# Substitutions in a minibinder against a DUF3859 domain-containing protein

Target sequence: MAKRSPVVEMTSYGIYKEWDSKSKHLPKIQEFTTKVPADEEIEFGFIVNIKKAKGEVIEFCIAHPGVKGKKGQTLEPFCGDLHVGSNDWDFYLGDTIQLLDPVDGFESNIGKWRMTITLNDKVIAEKTFDVYARDEGEFWKKRGF

Starting binder, 68 residues: MRRTVNLTSLEELDKVVKEAKKKKYKLYVRGIGEDDDDDDDDLIIIEVLIQDEDGNVTLYIATFPANQ

Structure prediction before any mutation:
């Protein structure tokens, strides 16, 4: 029986610079942190390098704290799968802060975001981020607290 | 069910990503690697998964020579 021994390393995590989609590279790290301000267009997550796993299926999941969509509905966690494209593969998992309901402001983004990658039913990368309100006093005043 | 679209240039992928950003679609995952093919020059492979506002998911796979 053939054995694959994938090698996985988290090479960065935190807040990223805006991704240049004309580049042959994943976004550049701006700040290594698990504390993320709930500001519009902040991009956060992690990058892993995966070796020796071309063609394997990785599963990913972003469990957010109850982010609401445009119509006030709570969005589902973002989960799915992809095949690893090469035997030296860089993979970004993350999200961008988007404030779709001006009445709620940052509230639905506030909380813990758990991001996981699974290979062959084994969690190979996991990071939890705390998204917080930059101006908590103003945030609570706006909501009547 | 997910749909897959194959692209052959970085320019095509850039156009797709820029439109997705303009429409506020979700771009949760991106994969990049270089495939050292036995027969030819190295290929760059980029995978991007885009979810539109209705929840429809499209996987874009761009494959092109590393020297472009």
């Amino acid at each position: 029986m053939a054995k694959r021994s994938p090698v996985v390393e988290m090479t960065s995590y935190g807040i990223y610079k805006e991704w240049d989609s004309k580049s042959k590279h994943l976004p550049k790290i701006q700040e290594f942190t698990t504390k993320v301000p709930a500001d519009e267009e902040i991009e956060f997550g992690f990058i892993v390098n995966i070796k020796k796993a071309k063609g394997e299926v990785i599963e990913f999941c972003i469990a957010h704290p109850g982010v609401k969509g445009k119509k006030g509905q709570t969005l589902e966690p973002f989960c799915g799968d992809l095949h690893v494209g090469s035997n030296d593969w860089d993979f970004y998992l993350g999200d961008t802060i988007q404030l779709l309901d001006p009445v709620d402001g940052f509230e639905s983004n506030i909380g813990k975001w758990r991001m996981t990658i699974t290979l062959n039913d084994k969690v190979i990368a996991e990071k939890t981020f705390d998204v917080y309100a930059r101006d908590e006093g103003e945030f609570w005043k706006k909501r009547g607290f | 069910m997910r749909r897959t679209v194959n692209l052959t240039s970085l320019e095509e992928l850039d156009k797709v990503v820029k439109e997705a950003k303009k429409k506020k679609y979700k771009l949760y995952v991106r994969g990049i690697g270089e495939d050292d093919d036995d027969d030819d020059d190295d290929l760059i492979i980029i995978e991007v998964l885009i979810q539109d506002e209705d929840g429809n998911v499209t996987l874009y796979i761009a494959t092109f020579p590393a020297n472009q």

The site on this DUF3859 domain-containing protein centred on a strand, D88 to T96, which paired with the binder's second strand through backbone hydrogen bonds. Nearby lay the target's nonpolar F60, F78, L82 and F91 and a loop running from E18 to P27, which met the binder's helix.

All structures and binding outcomes here were computed, and none is an experimental finding. Each trial was compared with the working design, the best one up to that point.

## Trial 1: K18R + L49G

With K18R + L49G, predicted binding was far weaker. Binder L49, on the third strand, had packed against target F60 and L82, whereas glycine made no steady contact. In the helix, R18 put positive charge near target K22. Lost nonpolar packing and charge repulsion were both plausible costs, and the starting design was retained.

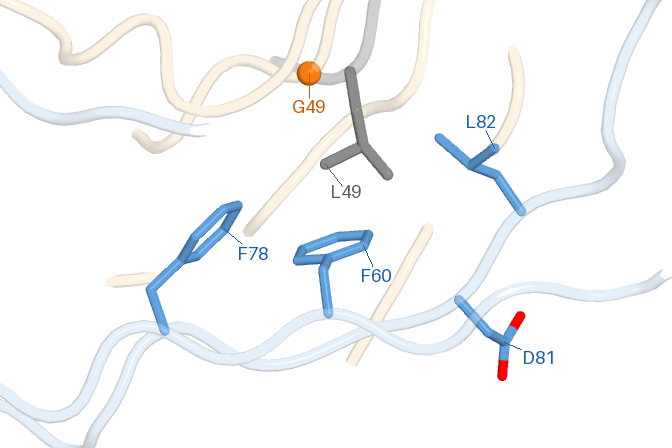
L49G near target F60, F78, D81 and L82, with the old side chain gray, the new one orange and target residues blue. Each close-up shows one of several predicted models, with close polar atoms joined by dashes; some don't hold up in repeat predictions, and the text doesn't count them.

## Trial 2: R2I

R2I left predicted binding about the same. Arginine on the binder's first strand had formed a salt bridge with target D81 and a hydrogen bond to its backbone, while isoleucine only grazed it. Those polar contacts seemed dispensable, but the substitution was not kept.

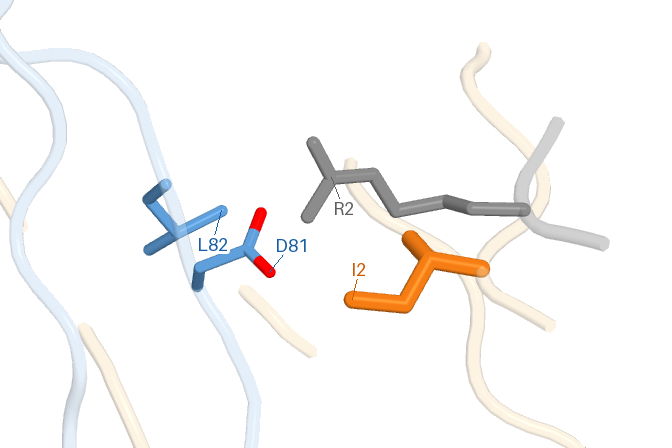
R2I beside target D81 and L82.

## Trial 3: R30E

R30E made little difference to the prediction and was set aside. On the binder's pairing strand, glutamate lost arginine's salt bridge to target E43 but still packed against W19 and Y92 and kept the backbone bond to Y92. Packing apparently mattered more here than charge.

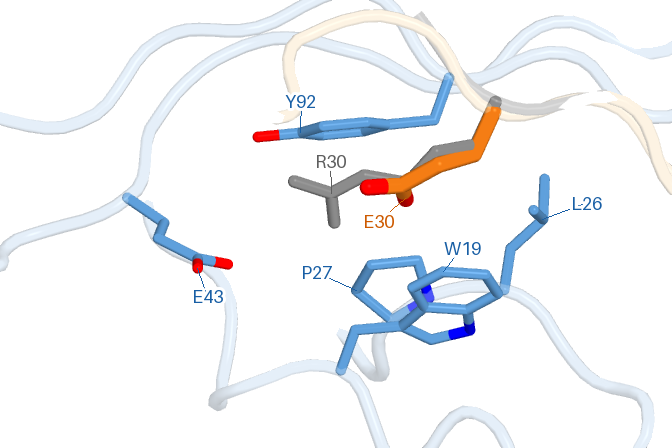
R30E among target W19, L26, P27, E43 and Y92.

## Trial 4: E47D

E47D came out ahead in the prediction and entered the working design. Both acidic side chains lay against target W89 from the binder's third strand, aspartate being one methylene shorter. Elsewhere, binder R2 lost its salt bridge to target D81, and binder L49 its packing on L82. These contacts did not explain the gain.

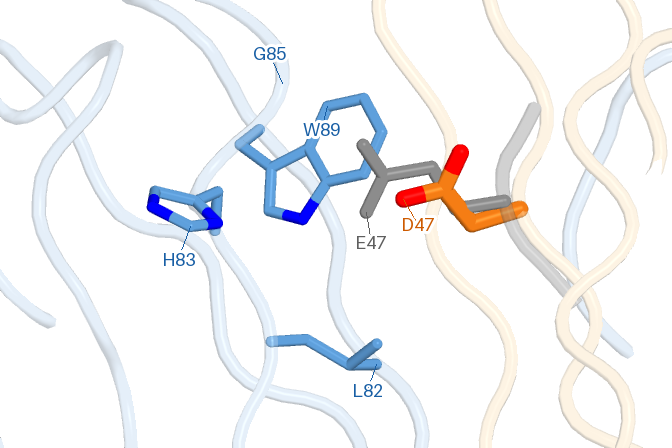
E47D near target L82, H83, G85 and W89.

## Trial 5: R30E + I45M

R30E + I45M gave a poorer predicted binder and was dropped. E30 again lacked the bridge to target E43. On the third strand, M45 kept isoleucine's contact with target W89 and also reached G85, while binder Y28 lost its backbone bond to target G94. Since R30E alone had been neutral before E47D, suspicion fell on the flexible methionine or on the combination.

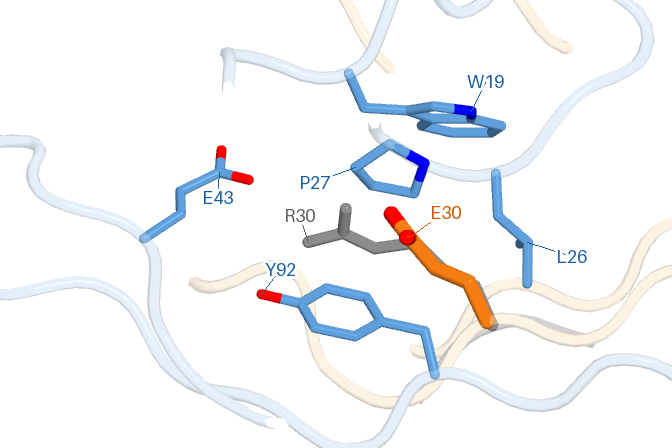
R30E with target W19, L26, P27, E43 and Y92.

## Trial 6: R30K

Predicted binding was essentially unchanged by R30K, and arginine stayed. Lysine preserved the salt bridge to target E43, the packing on W19 and Y92 and the backbone pairing, as expected of another long, positive side chain. An added contact with target P27 brought no evident benefit.

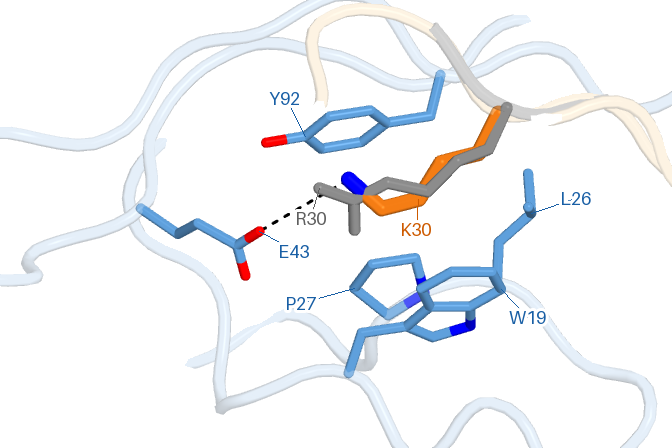
R30K among target W19, L26, P27, E43 and Y92.

## Trial 7: K18R

K18R alone was predicted to bind about as well as the working design and was not adopted. Either residue placed a positive charge from the binder's helix near target K22. This pointed to L49G as the likelier cause of the large loss in trial 1, although that trial preceded E47D.

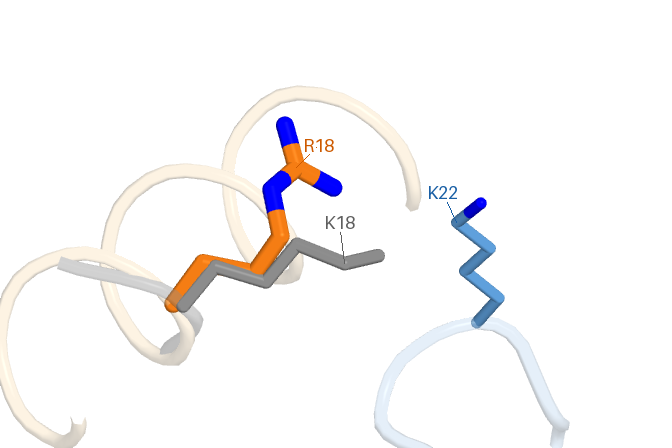
K18R beside target K22.

## Trial 8: K21R + G31E

K21R + G31E came out level in the prediction, so neither was kept. In the binder's helix, R21 retained the hydrogen bond to the backbone of target W19 and added packing against that residue. On the pairing strand, where glycine had made only glancing contact, E31 hydrogen-bonded to target W89 and packed against W89 and F91. The cost of shielding a carboxylate from water may have offset these additions.

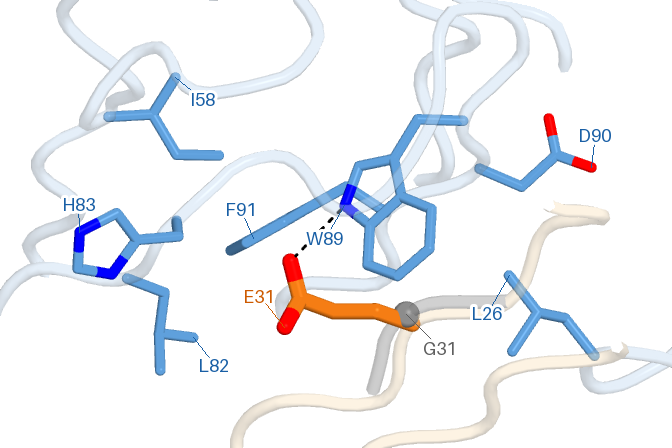
G31E near target L26, I58, L82, H83, W89, D90 and F91.

## Trial 9: I32M + I46E

The I32M + I46E variant was predicted to bind worse and was discarded. M32 maintained the backbone bond to target D90 and packing on K24 and L26, and added H25. Binder position 46 had little target contact before or after, so glutamate there may have unsettled the binder's own third strand. Binder V48 also lost contact with target W19, and binder K24 its bridge to E41. Neither substitution could be singled out.

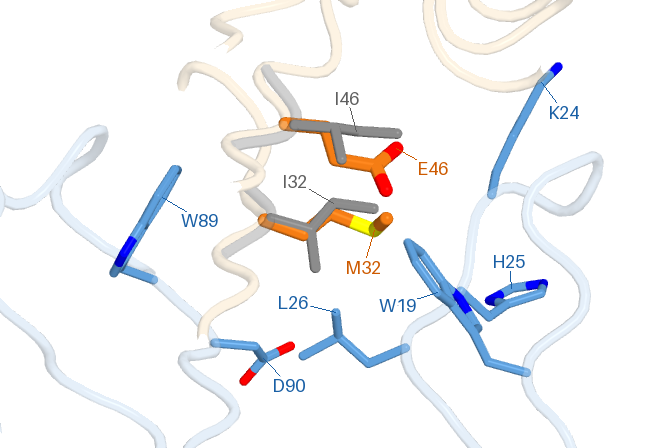
I32M + I46E near target W19, K24, H25, L26, W89 and D90.

## Trial 10: I32Y + E34Y

I32Y + E34Y fell behind in the prediction and was not carried forward. Both lay on the binder's pairing strand. Y32 retained isoleucine's contacts with target K24, L26 and D90, while the backbone of Y34 gained a hydrogen bond to target S86, which glutamate had only brushed. The contacts offered no clear reason for the decline.

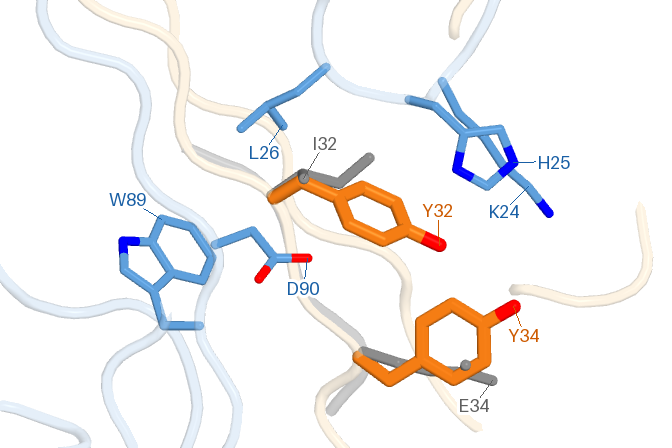
I32Y + E34Y near target K24, H25, L26, W89 and D90.

## Trial 11: D14S + I45A

Predicted binding was much weaker with D14S + I45A, and the pair was rejected. In the binder's helix, serine preserved the hydrogen bond to target S21 and packing on K22. Alanine at 45, however, lost contact with target W89, as did binder D47. Uncovering that large aromatic ring was a plausible cause, though removing the negative charge beside target K22 could also have contributed.

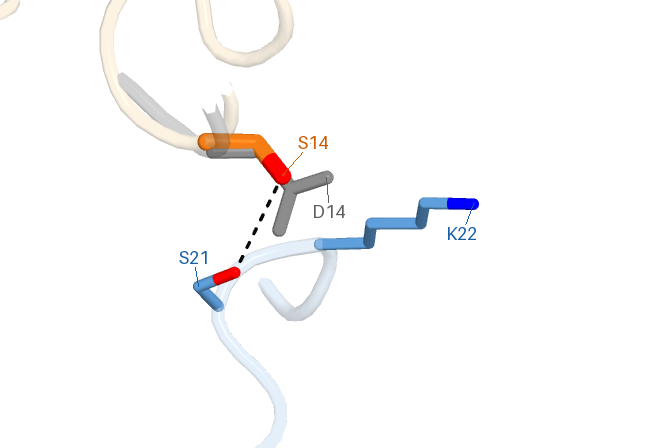
D14S beside target S21 and K22.

## Trial 12: R30I + I44T

R30I + I44T was a better predicted binder and became the working design. I30 gave up the salt bridge to target E43, kept the backbone bond to Y92, and packed against L26 and P27 as well as W19 and Y92. On the binder's third strand, T44 largely withdrew from target K24, and on its second, L27 gained contact with target W19. A branched nonpolar residue at 30 plausibly suited both the strand and its greasy surroundings, but the two substitutions were never tested separately.

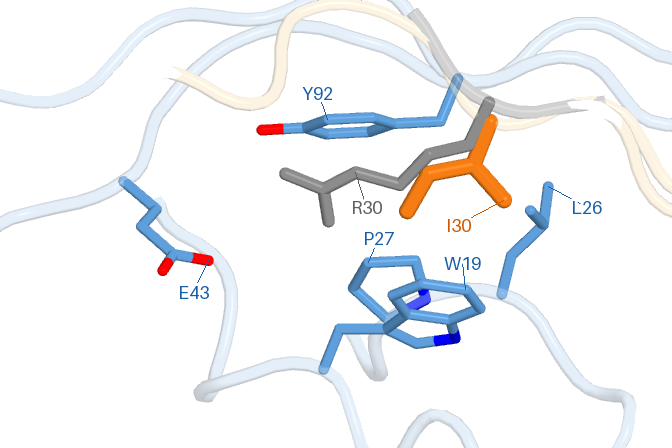
R30I among target W19, L26, P27, E43 and Y92.

## Trial 13: V29I

V29I did not appreciably alter predicted binding, and valine remained. From the binder's pairing strand, the larger side chain still packed against target F60, L82 and F91 and now reached L93, while binder Q51 lost contact with target F78. Valine apparently filled this hydrophobic patch well enough.

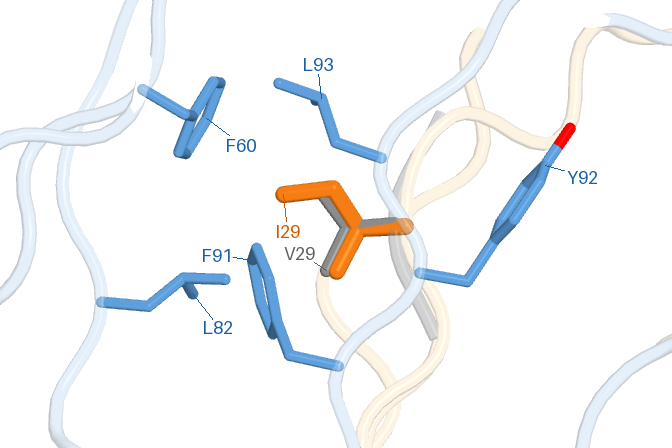
V29I among target F60, L82, F91, Y92 and L93.

## Trial 14: V29I + A66S

V29I + A66S was on a par with the working design in the prediction and was not kept. I29 again reached target L93. In the binder's tail, S66 hydrogen-bonded to target K24 through its backbone, as alanine had, so the added hydroxyl probably mattered little.

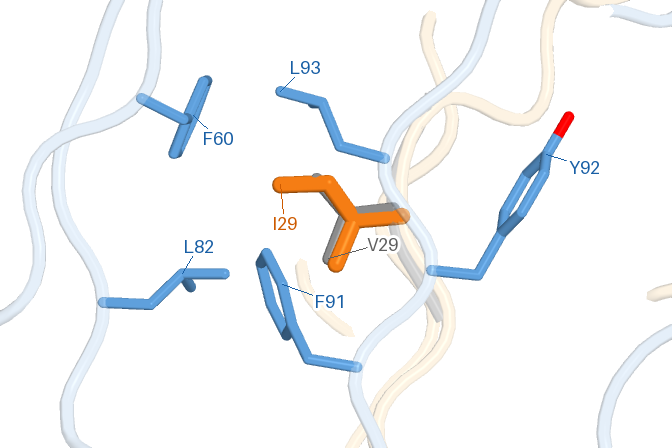
V29I with target F60, L82, F91, Y92 and L93.

## Trial 15: L10K + Q68E

With L10K + Q68E, predicted binding held steady, and neither was adopted. Lysine in the binder's helix lost leucine's packing against target K22 and K24. At the binder's end, E68 kept its backbone hydrogen bond to target K24, which also gained a salt bridge from binder E34. Gains and losses around this lysine-rich loop may have balanced.

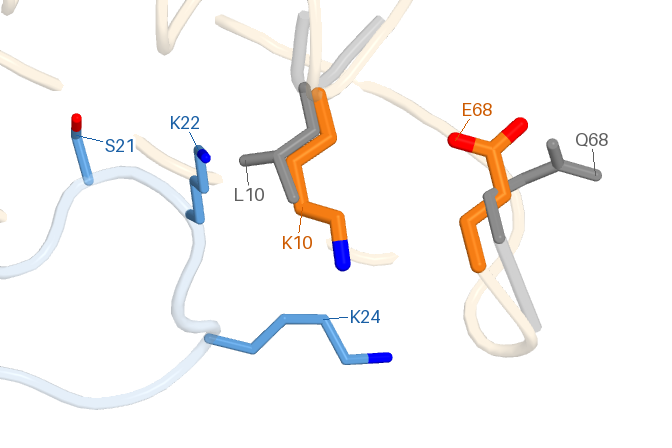
L10K + Q68E near target S21, K22 and K24.

## Trial 16: V17L

V17L was neither a better nor a poorer predicted binder, so valine stayed. Leucine in the binder's helix still packed against target W19 but no longer against S21. Binder D14 and K21 lost their hydrogen bonds to target S21 and W19, respectively, while binder I46 gained packing on W19. The helix's polar contacts thus appeared replaceable.

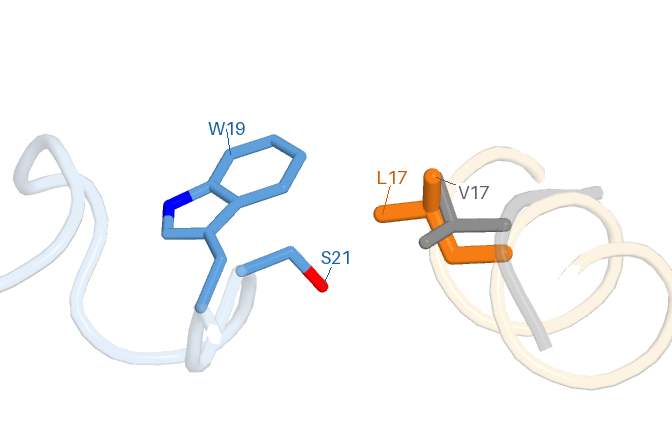
V17L beside target W19 and S21.

## What the predictions favor

The best design carried R30I, I44T and E47D and was predicted to bind better than the start, with a confidently modelled interface.

Final sequence: MRRTVNLTSLEELDKVVKEAKKKKYKLYVIGIGEDDDDDDDDLTIIDVLIQDEDGNVTLYIATFPANQ

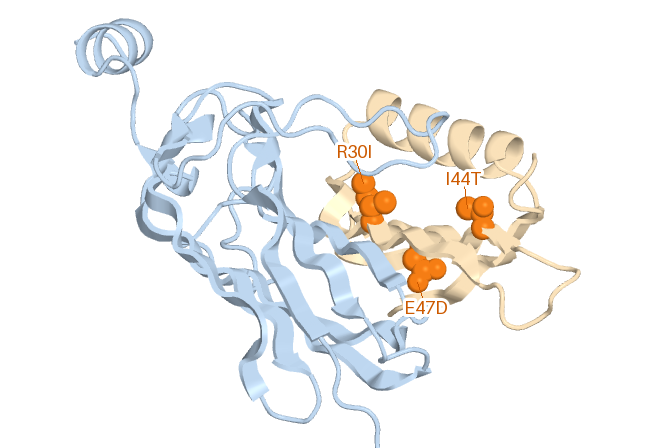
The final complex, with the target pale blue, the binder pale orange and side chains differing from the start as orange spheres.

The predictions favored an interface built on binder Y28, I30 and I32, their backbones paired with target G94, Y92 and D90. Nonpolar packing surrounded this pairing: valine or isoleucine at binder 29 against target F60, L82 and F91, leucine at 49 against F60, and isoleucine at 30, introduced alongside T44, against W19, L26, P27 and Y92. Target W89 was best met by binder I45 and the short acidic D47.

Salt bridges to target D81 and E43 appeared optional, and the binder's helix and tail tolerated several changes. The clearest thing to avoid was shrinking binder L49 or I45, each part of a pair that greatly weakened predicted binding. Pairs containing I45M, I32M + I46E or I32Y + E34Y were also disfavored, even though each added a target contact.